Reading a minibinder against a Bacillaceae peptidase

The starting design is a helical minibinder of 90 residues that lays its second helix, and the loop after it, against a peptidase from Bacillaceae.

The target: MKLTEIKKSYDVIIPCGSACTPTLNLRRLGLRRFSLPLDWVYTESFAEVARLYKNQFKEYMELRNLTLVDGSGTYFDDDVDINAVNTYLVRDNHYKVTSVHDFPILPDKEWFETYPYFKENLDKRIARFNETINNSDSILFVRWSTKYDQAYLFHQAMQDMLKEKEFNVLILVPSDEATSISELEWNLENVCVLEVPNQIWDEAIWDHVYSGIQLNSLD

The starting binder: SREEELLEGLEELVRRFRVAYLEGNEVTRREFIQEFVRLLSKFYPGAFMPKEDSDDLFSLLEEYLESGDERVIEEIKEFVREFLKSQRNQ

This is the structural model for those sequences.
């Protein structure tokens, strides 16, 4: 599928990793209306994202599946400037997804003491994801970094899950050698694959890729 | 540029930690990386630093703390440039 065919209006645009930069640029460009469950996480595997969606988030981020990973981020909420607070990195071993922005490092508190607040907010985002999927007739998924075999599995899973709903998948494959954006021929229906310079923070890449993509009116 | 401003702030941060080190204060990986990640997030919202990158960056800081060699500051800056260049928001 060519990039020009992707550049249309959708009922929802769903960032699905591998990082939060697709989400940041959707928000910056007015292509995001509300919070979704994978907006601010690191996802190691696109096939695991497919499994997570197929399982309807069953067992996702359950406390018994969480492990503390060494490293640091900053606390991030859509509604506030909170980058002054560091976070723990917390990995869900069931789906290989790492929370980067959800567990603040607070004085005199253990990492898990904020889990009830985290879980309450996550459950709201999951409920909204399920409602959005059910109410949408046209969906765009956006992924930074994957391989052909992972994209194939994701595409199959979405065909099974979404049935008669229209969906497209936009994939950006970073390359150290690429100096411009070009299309790759993976020959997957409804999947647009772009080779891009390996510069995830370059807003010009996202401006070019997202240009001409719109959200349908809610009316 | 945004990158140049970050690297300028990084150099200032590195020099502050050397002053603390020379004054006999403990310098920890956790404190340095947390301060760096807060600095990083001012310019690159949503950025984070996983353990492997944190360990490597802190090893460069330790080399500077012990040697005082100004060339190590440039190695630290180059490490961060490469970190930003290929990041998937690890």
């Amino acid at each position: 599928m060519k990039l020009t065919e992707i550049k249309k209006s959708y009922d929802v645009i769903i960032p699905c990793g591998s990082a939060c930069t697709p989400t940041l640029n959707l928000r910056r460009l007015g292509l995001r209306r509300f919070s979704l469950p994978l907006d601010w996480v690191y996802t190691e595997s696109f096939a695991e994202v497919a499994r997570l969606y197929k399982n309807q988030f069953k067992e996702y981020m359950e406390l018994r599946n969480l492990t503390l990973v060494d490293g640091s981020g900053t606390y991030f909420d859509d509604d506030v400037d909170i980058n002054a607070v560091n976070t723990y990195l917390v990995r869900d071993n069931h789906y290989k997804v790492t929370s980067v922005h959800d567990f603040p490092i607070l004085p005199d508190k253990e990492w898990f003491e904020t889990y009830p607040y985290f879980k309450e907010n996550l459950d709201k985002r999951i409920a909204r994801f399920n409602e959005t999927i059910n109410n949408s007739d046209s969906i765009l998924f956006v992924r930074w970094s994957t391989k052909y075999d992972q994209a194939y599995l994701f595409h199959q899973a979405m065909q099974d899950m979404l049935k008669e709903k229209e969906f497209n998948v936009l994939i950006l494959v970073p390359s150290d050698e690429a100096t411009s954006i070009s299309e790759l021929e993976w020959n997957l229906e409804n999947v647009c694959v772009l080779e891009v310079p390996n510069q995830i923070w370059d807003e010009a890449i996202w401006d070019h890729v997202y240009s001409g993509i719109q959200l349908n009116s809610l009316d | 540029s945004r990158e140049e401003e970050l690297l300028e702030g990084l150099e200032e941060l590195v020099r502050r930690f050397r002053v603390a080190y020379l004054e006999g204060n403990e310098v920890t990986r956790r404190e340095f990386i947390q301060e760096f990640v807060r600095l990083l997030s001012k310019f690159y919202p949503g950025a984070f630093m996983p353990k492997e990158d944190s360990d490597d960056l802190f090893s460069l800081l330790e080399e500077y703390l012990e040697s005082g060699d100004e060339r190590v500051i440039e190695e630290i800056k180059e490490f961060v440039r490469e970190f930003l260049k290929s990041q998937r928001n690890q």

Along that helix, Gln34, Val37, Arg38 and Ser41 meet the target's Ser72 to Thr74, Ala84 and Asn86. In the loop, Phe48 nestles against target Tyr42, Leu89 and Val100, while Gly46 and Met49 make backbone hydrogen bonds to target His101 and Ser72. The binder's Tyr44, Ala47 and Leu84 gather around target Trp201, and its Arg29 and Lys51 form salt bridges with target Asp70.

All structures and outcomes here are computed: plausible predictions, but unverified by experiment. Each trial mutates the template, meaning the best binder so far.

Q: Is Met49→Ile predicted to bind better or worse than the template?

A: Worse. The backbone hydrogen bond to target Ser72 survives, but binder Arg38 stops leaning on target Asn86. Isoleucine branches close to the backbone and may suit this loop less well than flexible methionine.

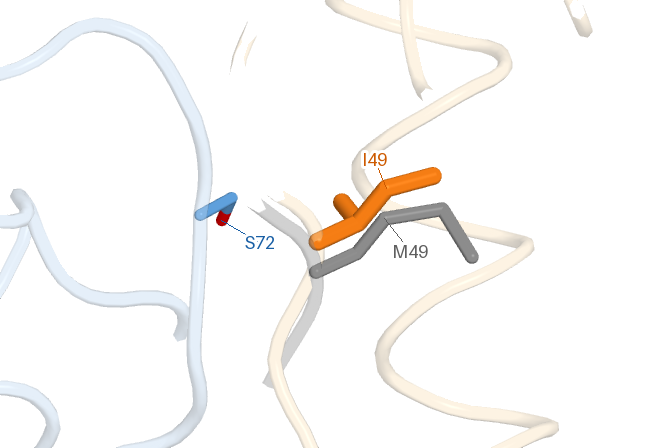
Met49→Ile beside target Ser72, with the old side chain gray, the new one orange and target residues blue. The close-ups each come from a single predicted structure, whose polar contacts are dashed; the description keeps to bonds found in a majority of the models.

Q: What is the expected effect of Arg30→Glu, Lys51→Arg and Ser86→Arg?

A: Decline. Arg51 keeps lysine's contacts with target Asp70, while positions 30 and 86 give up only glancing ones. Elsewhere, binder Pro45 gains a backbone hydrogen bond to target Trp201, but Arg29 loses its salt bridge and Phe48 leaves target Tyr42. No single mutation can be blamed.

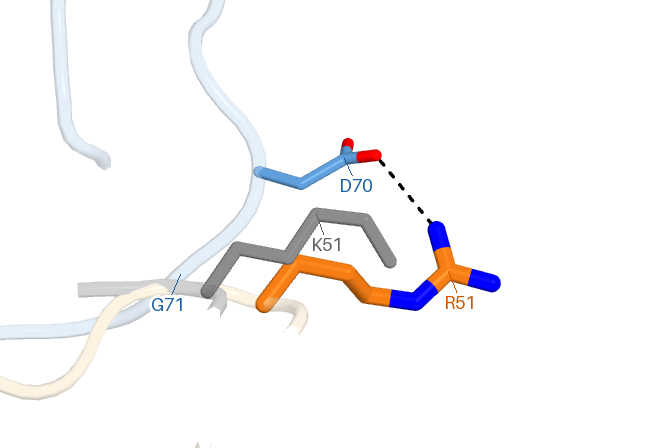
Lys51→Arg with target Asp70 and Gly71.

Q: If the template acquires Val37→Asp and Lys85→Gln, which way does modelled binding move?

A: Sharply downward, with no reliable placement of the binder. Lys85 only grazes the target, whereas Val37 rests on target Ser72 and Gly73. The likelier culprit is aspartate, since burying a charge there would cost it its surrounding water.

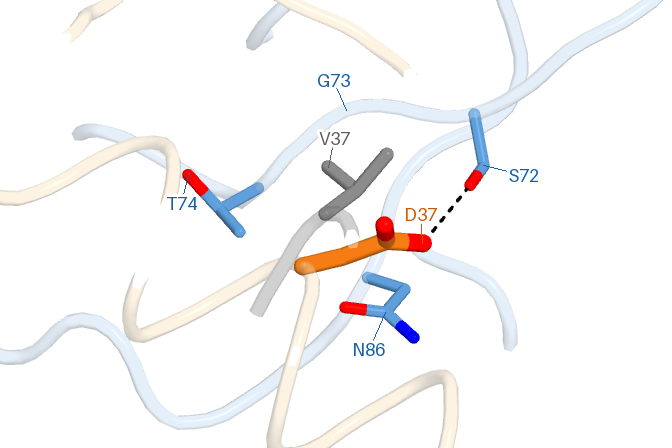
Val37→Asp with target Ser72, Gly73, Thr74 and Asn86.

Q: Would a variant with Arg38→Asn and Tyr44→Phe be expected to bind better or worse?

A: Far worse, and its position on the target becomes uncertain. Arg38 lies along target Ala84 and Asn86 and hydrogen-bonds to the latter, a reach asparagine probably lacks. Phenylalanine keeps the ring that meets target Trp201 but drops the hydroxyl. Either change could matter.

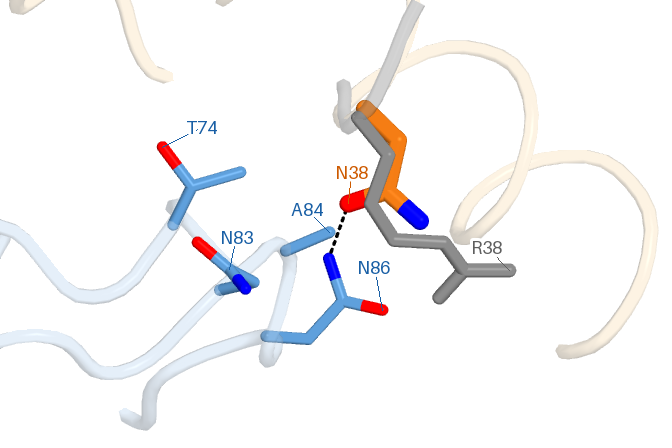
Arg38→Asn with target Thr74, Asn83, Ala84 and Asn86.

Q: What verdict describes the predicted effect of Arg38→Lys, Glu82→Lys and Lys85→Arg?

A: Decline. Lys38 still lies against target Ala84 and Asn86, but its hydrogen bond shifts from Asn86 to the Ala84 backbone. Positions 82 and 85 have little contact before or after. Arginine's broad tip may fit better, though the other mutations cloud that reading.

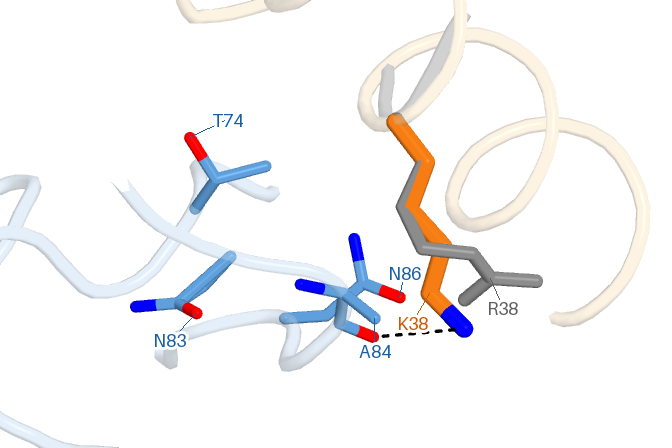
Arg38→Lys with target Thr74, Asn83, Ala84 and Asn86.

Q: Suppose the template takes on Ala47→Thr and Leu84→Phe. Where does predicted binding go?

A: Downward. Position 84 meets target Trp201 with either side chain, but threonine merely brushes the ring that alanine sits snugly against. That suggests little room for a branched residue at 47.

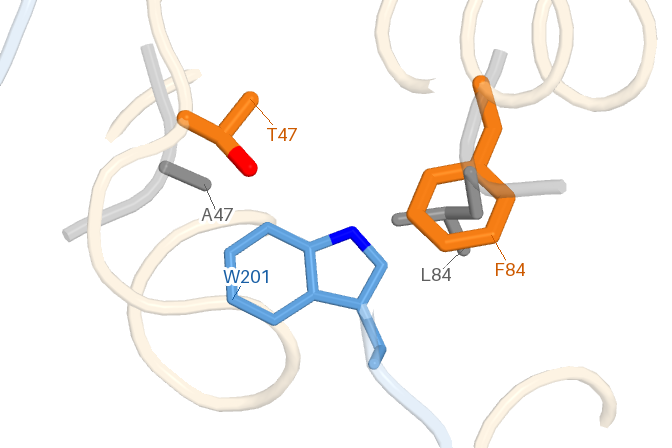
Ala47→Thr and Leu84→Phe around target Trp201.

Q: Does the computed binding get better or worse with Met49→Ile and Asn89→Ser?

A: Worse. Ile49 again keeps the backbone bond to target Ser72, and position 89 trades a faint touch on target Tyr42 for one on Trp201. The contacts explain little, but Met49→Ile is already unfavorable alone.

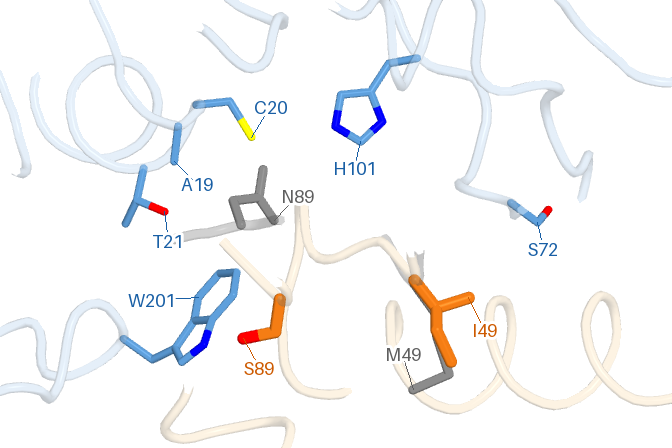
Met49→Ile and Asn89→Ser with target residues including Ser72, His101 and Trp201.

Q: What do Arg29→Gln and Gln34→Asn do to predicted binding?

A: Improvement. Asn34 keeps glutamine's contacts with target Asn86 and adds a hydrogen bond to target Ser72, so the shorter amide seems well placed between them. Gln29 gives up the salt bridge to target Asp70, which appears dispensable. Both mutations enter the template.

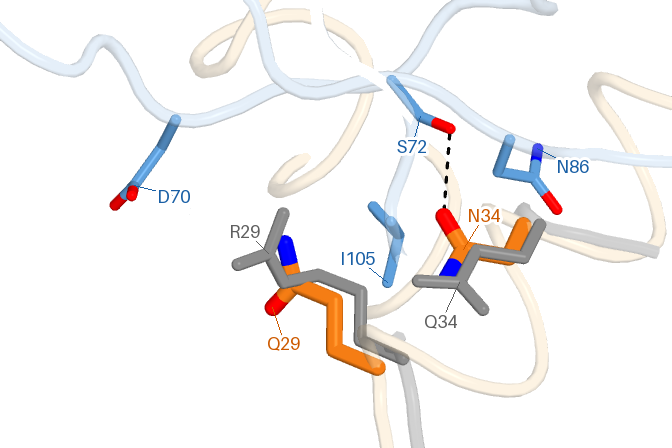
Gln34→Asn and Arg29→Gln with target Asp70, Ser72, Asn86 and Ile105.

Q: If Lys51→Pro is added, in which direction does modelled binding move?

A: Upward. Lysine's salt bridge and backbone hydrogen bond to target Asp70 both go, and the proline ring settles against target Val69 and Asp70. Proline often suits the start of a helix, so stiffening the third helix while adding nonpolar contact may outweigh those losses. The template keeps Pro51.

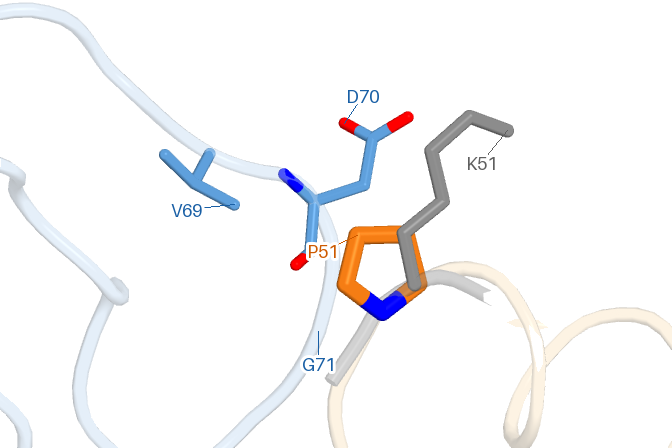
Lys51→Pro with target Val69, Asp70 and Gly71.

Q: Is a variant with Val37→Ala, Arg88→Thr and Gln90→Pro predicted to bind better or worse?

A: Better. Ala37 preserves the contact with target Ser72 and Gly73, while the binder's tail rearranges. Arg88 lies along target Asn198 to Trp201; Thr88 instead meets target Ala19 and Tyr42 and takes over Gln90's backbone hydrogen bond to target Ser18.

Pro90 leaves target Tyr42, rests against Ser18 and Glu44, and bonds through its backbone to Ser145. Between them, binder Asn89 gains a hydrogen bond to target Trp144 and contact with Pro174. The tail may simply fit better, but the credit cannot be divided. All three mutations join the template.

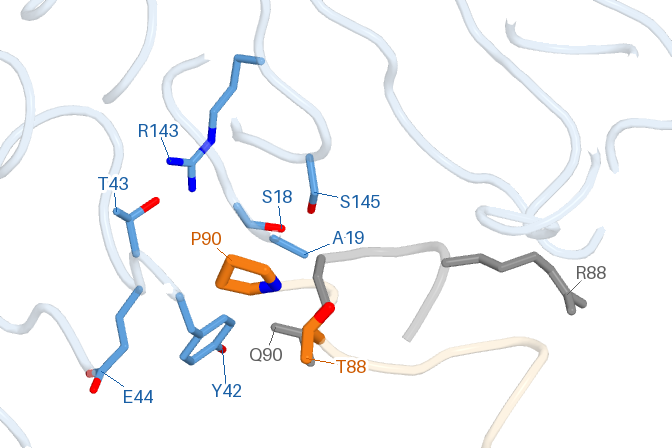
Gln90→Pro and Arg88→Thr, with the old binder laid onto the new pose, near target Ser18, Ala19, Tyr42, Glu44 and Ser145.

Q: How would you sum up the expected effect of Ile33→Val and Tyr44→Leu?

A: Steep decline, leaving no trustworthy binding arrangement. Ile33 only skims target Gly71 and Ser72, but Tyr44 presses against target Trp201. Both trials that replace this tyrosine fare badly, hinting that ring and hydroxyl matter together, although neither changes it alone.

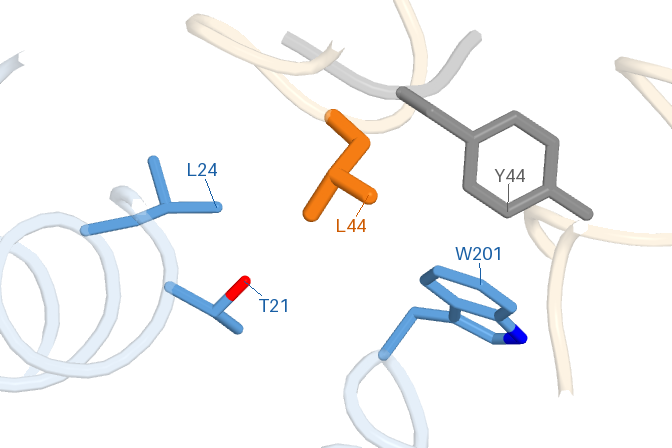
Tyr44→Leu with target Thr21, Leu24 and Trp201.

Q: Were the template to gain Lys42→Pro and Asn89→Glu, where would predicted binding head?

A: Far downward. Glu89 exchanges asparagine's hydrogen bonds to target Trp144 and Asn198 for a backbone bond to target Ser145. Position 42 stays marginal, but proline may distort the end of the second helix. That could explain why binder Met49 loses target Ser72; the tail also slips from target Ser18.

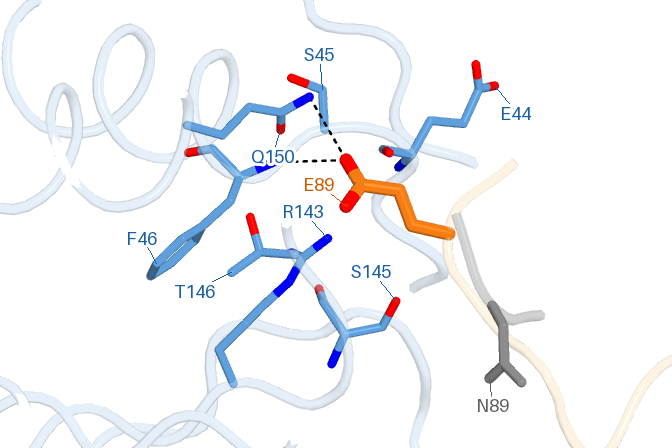
Asn89→Glu with target residues including Glu44, Arg143, Ser145 and Thr146.

Q: Should we expect better or worse binding from Asn34→Ala and Asn89→Ser?

A: Much worse. Ala34 still contacts target Asn86 but has no amide to offer target Ser72, and binder Met49 loses its bond to that serine too. Ser89 makes no lasting contact, and the tail leaves target Ser18. Both the helix and the tail appear to loosen.

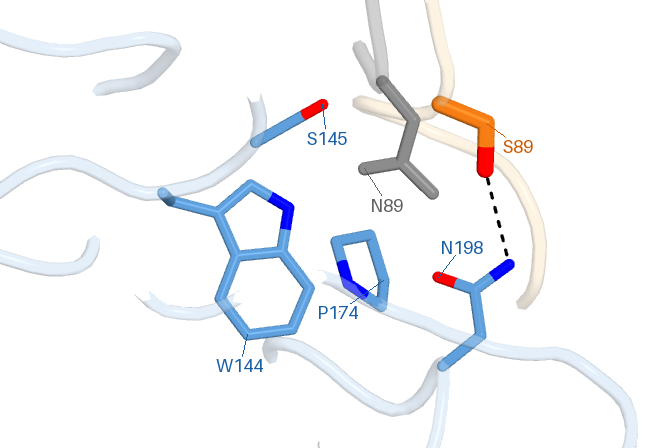
Asn89→Ser with target Trp144, Ser145, Pro174 and Asn198.

Q: What is the brief verdict on Pro45→Phe and Ala47→Ile in the modelled complex?

A: Large decline. Phe45 reaches target Leu24, Trp40 and Phe76, where proline has only light contacts, and Ile47 still meets target Trp201. Binder Gln87 also gains target Ile200. Yet Met49's backbone bond and Asn89's hydrogen bonds disappear, suggesting that the added bulk pushes the binder out of register.

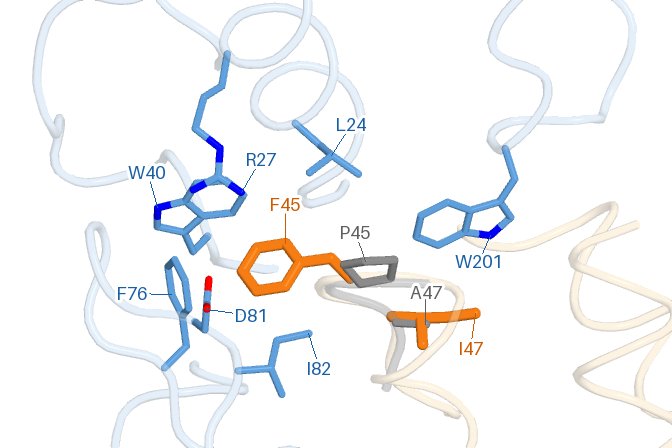
Pro45→Phe and Ala47→Ile with target residues including Leu24, Trp40, Phe76 and Trp201.

Q: If the template acquires Asn89→Asp, which way is binding expected to move?

A: Probably nowhere, and the template stays as it is. Asp89 loses asparagine's contacts with target Trp144, Pro174 and Asn198, and its neighbors release target Ser18. A new backbone hydrogen bond between binder Lys85 and target Ile200 may compensate. Lost tail contacts alone therefore seem insufficient to explain the preceding large declines.

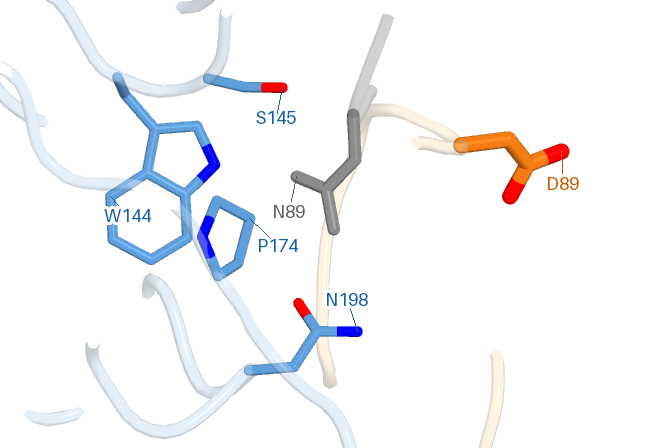
Asn89→Asp with target Trp144, Ser145, Pro174 and Asn198.

Q: With Gly46→Ile, Phe48→Tyr and Pro90→Val, is predicted binding better or worse?

A: Far worse. Ile46 touches target Cys20, His101 and Trp201 but lacks glycine's backbone bond to His101. Tyr48 abandons target Tyr42, Leu89 and Val100 for Gly71 and Ser72, perhaps because its hydroxyl suits that hydrophobic patch poorly. Val90 only brushes target Ala19, and neighboring tail contacts fall away. Any of these could contribute.

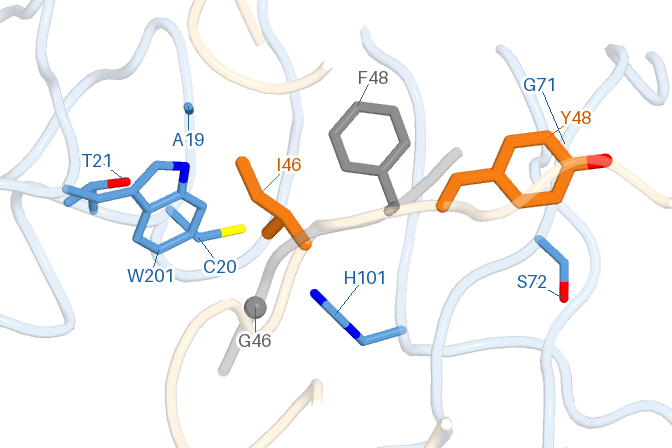
Phe48→Tyr and Gly46→Ile with target residues including Cys20, Gly71, Ser72, His101 and Trp201.

The best design overall carries Arg29→Gln, Gln34→Asn, Val37→Ala, Lys51→Pro, Arg88→Thr and Gln90→Pro. It is predicted to bind far better than the start, with a confidently modelled interface.

Its sequence: SREEELLEGLEELVRRFRVAYLEGNEVTQREFINEFARLLSKFYPGAFMPPEDSDDLFSLLEEYLESGDERVIEEIKEFVREFLKSQTNP

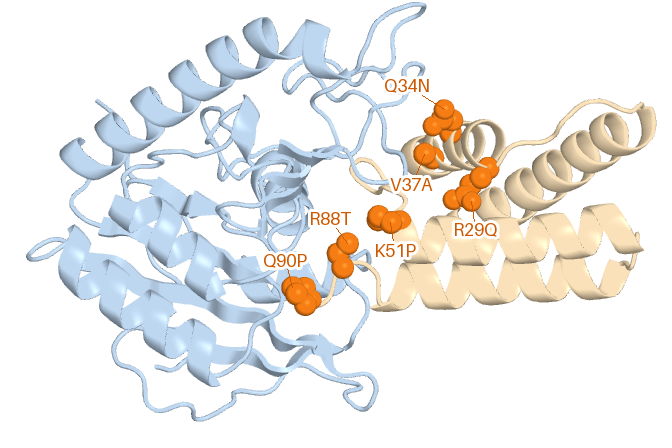
The whole final complex, with the target pale blue, the binder pale orange and side chains that differ from the start as orange spheres.

So what does this target want? On the binder's second helix, the predictions favor a short amide at 34 for target Ser72 and Asn86, a small nonpolar residue at 37, and arginine at 38. In the loop, they favor Tyr44 and a compact Ala47 against target Trp201, Pro45 and Gly46 between them, Phe48 in the hydrophobic patch, and Met49 with its backbone paired to target Ser72.

Near target Asp70, they prefer proline at 51 to a salt bridge, though binder Asp55 leaves a like charge nearby. Thr88 and Pro90 accompany the favored tail arrangement, and position 89 tolerates asparagine or aspartate.

The predictions disfavor isoleucine at 49 and, with less certainty because those mutations come in groups, a charge at 37, proline at 42 and extra bulk from 45 to 47. New contacts seem to be worth little when they displace the loop's backbone hydrogen bonds.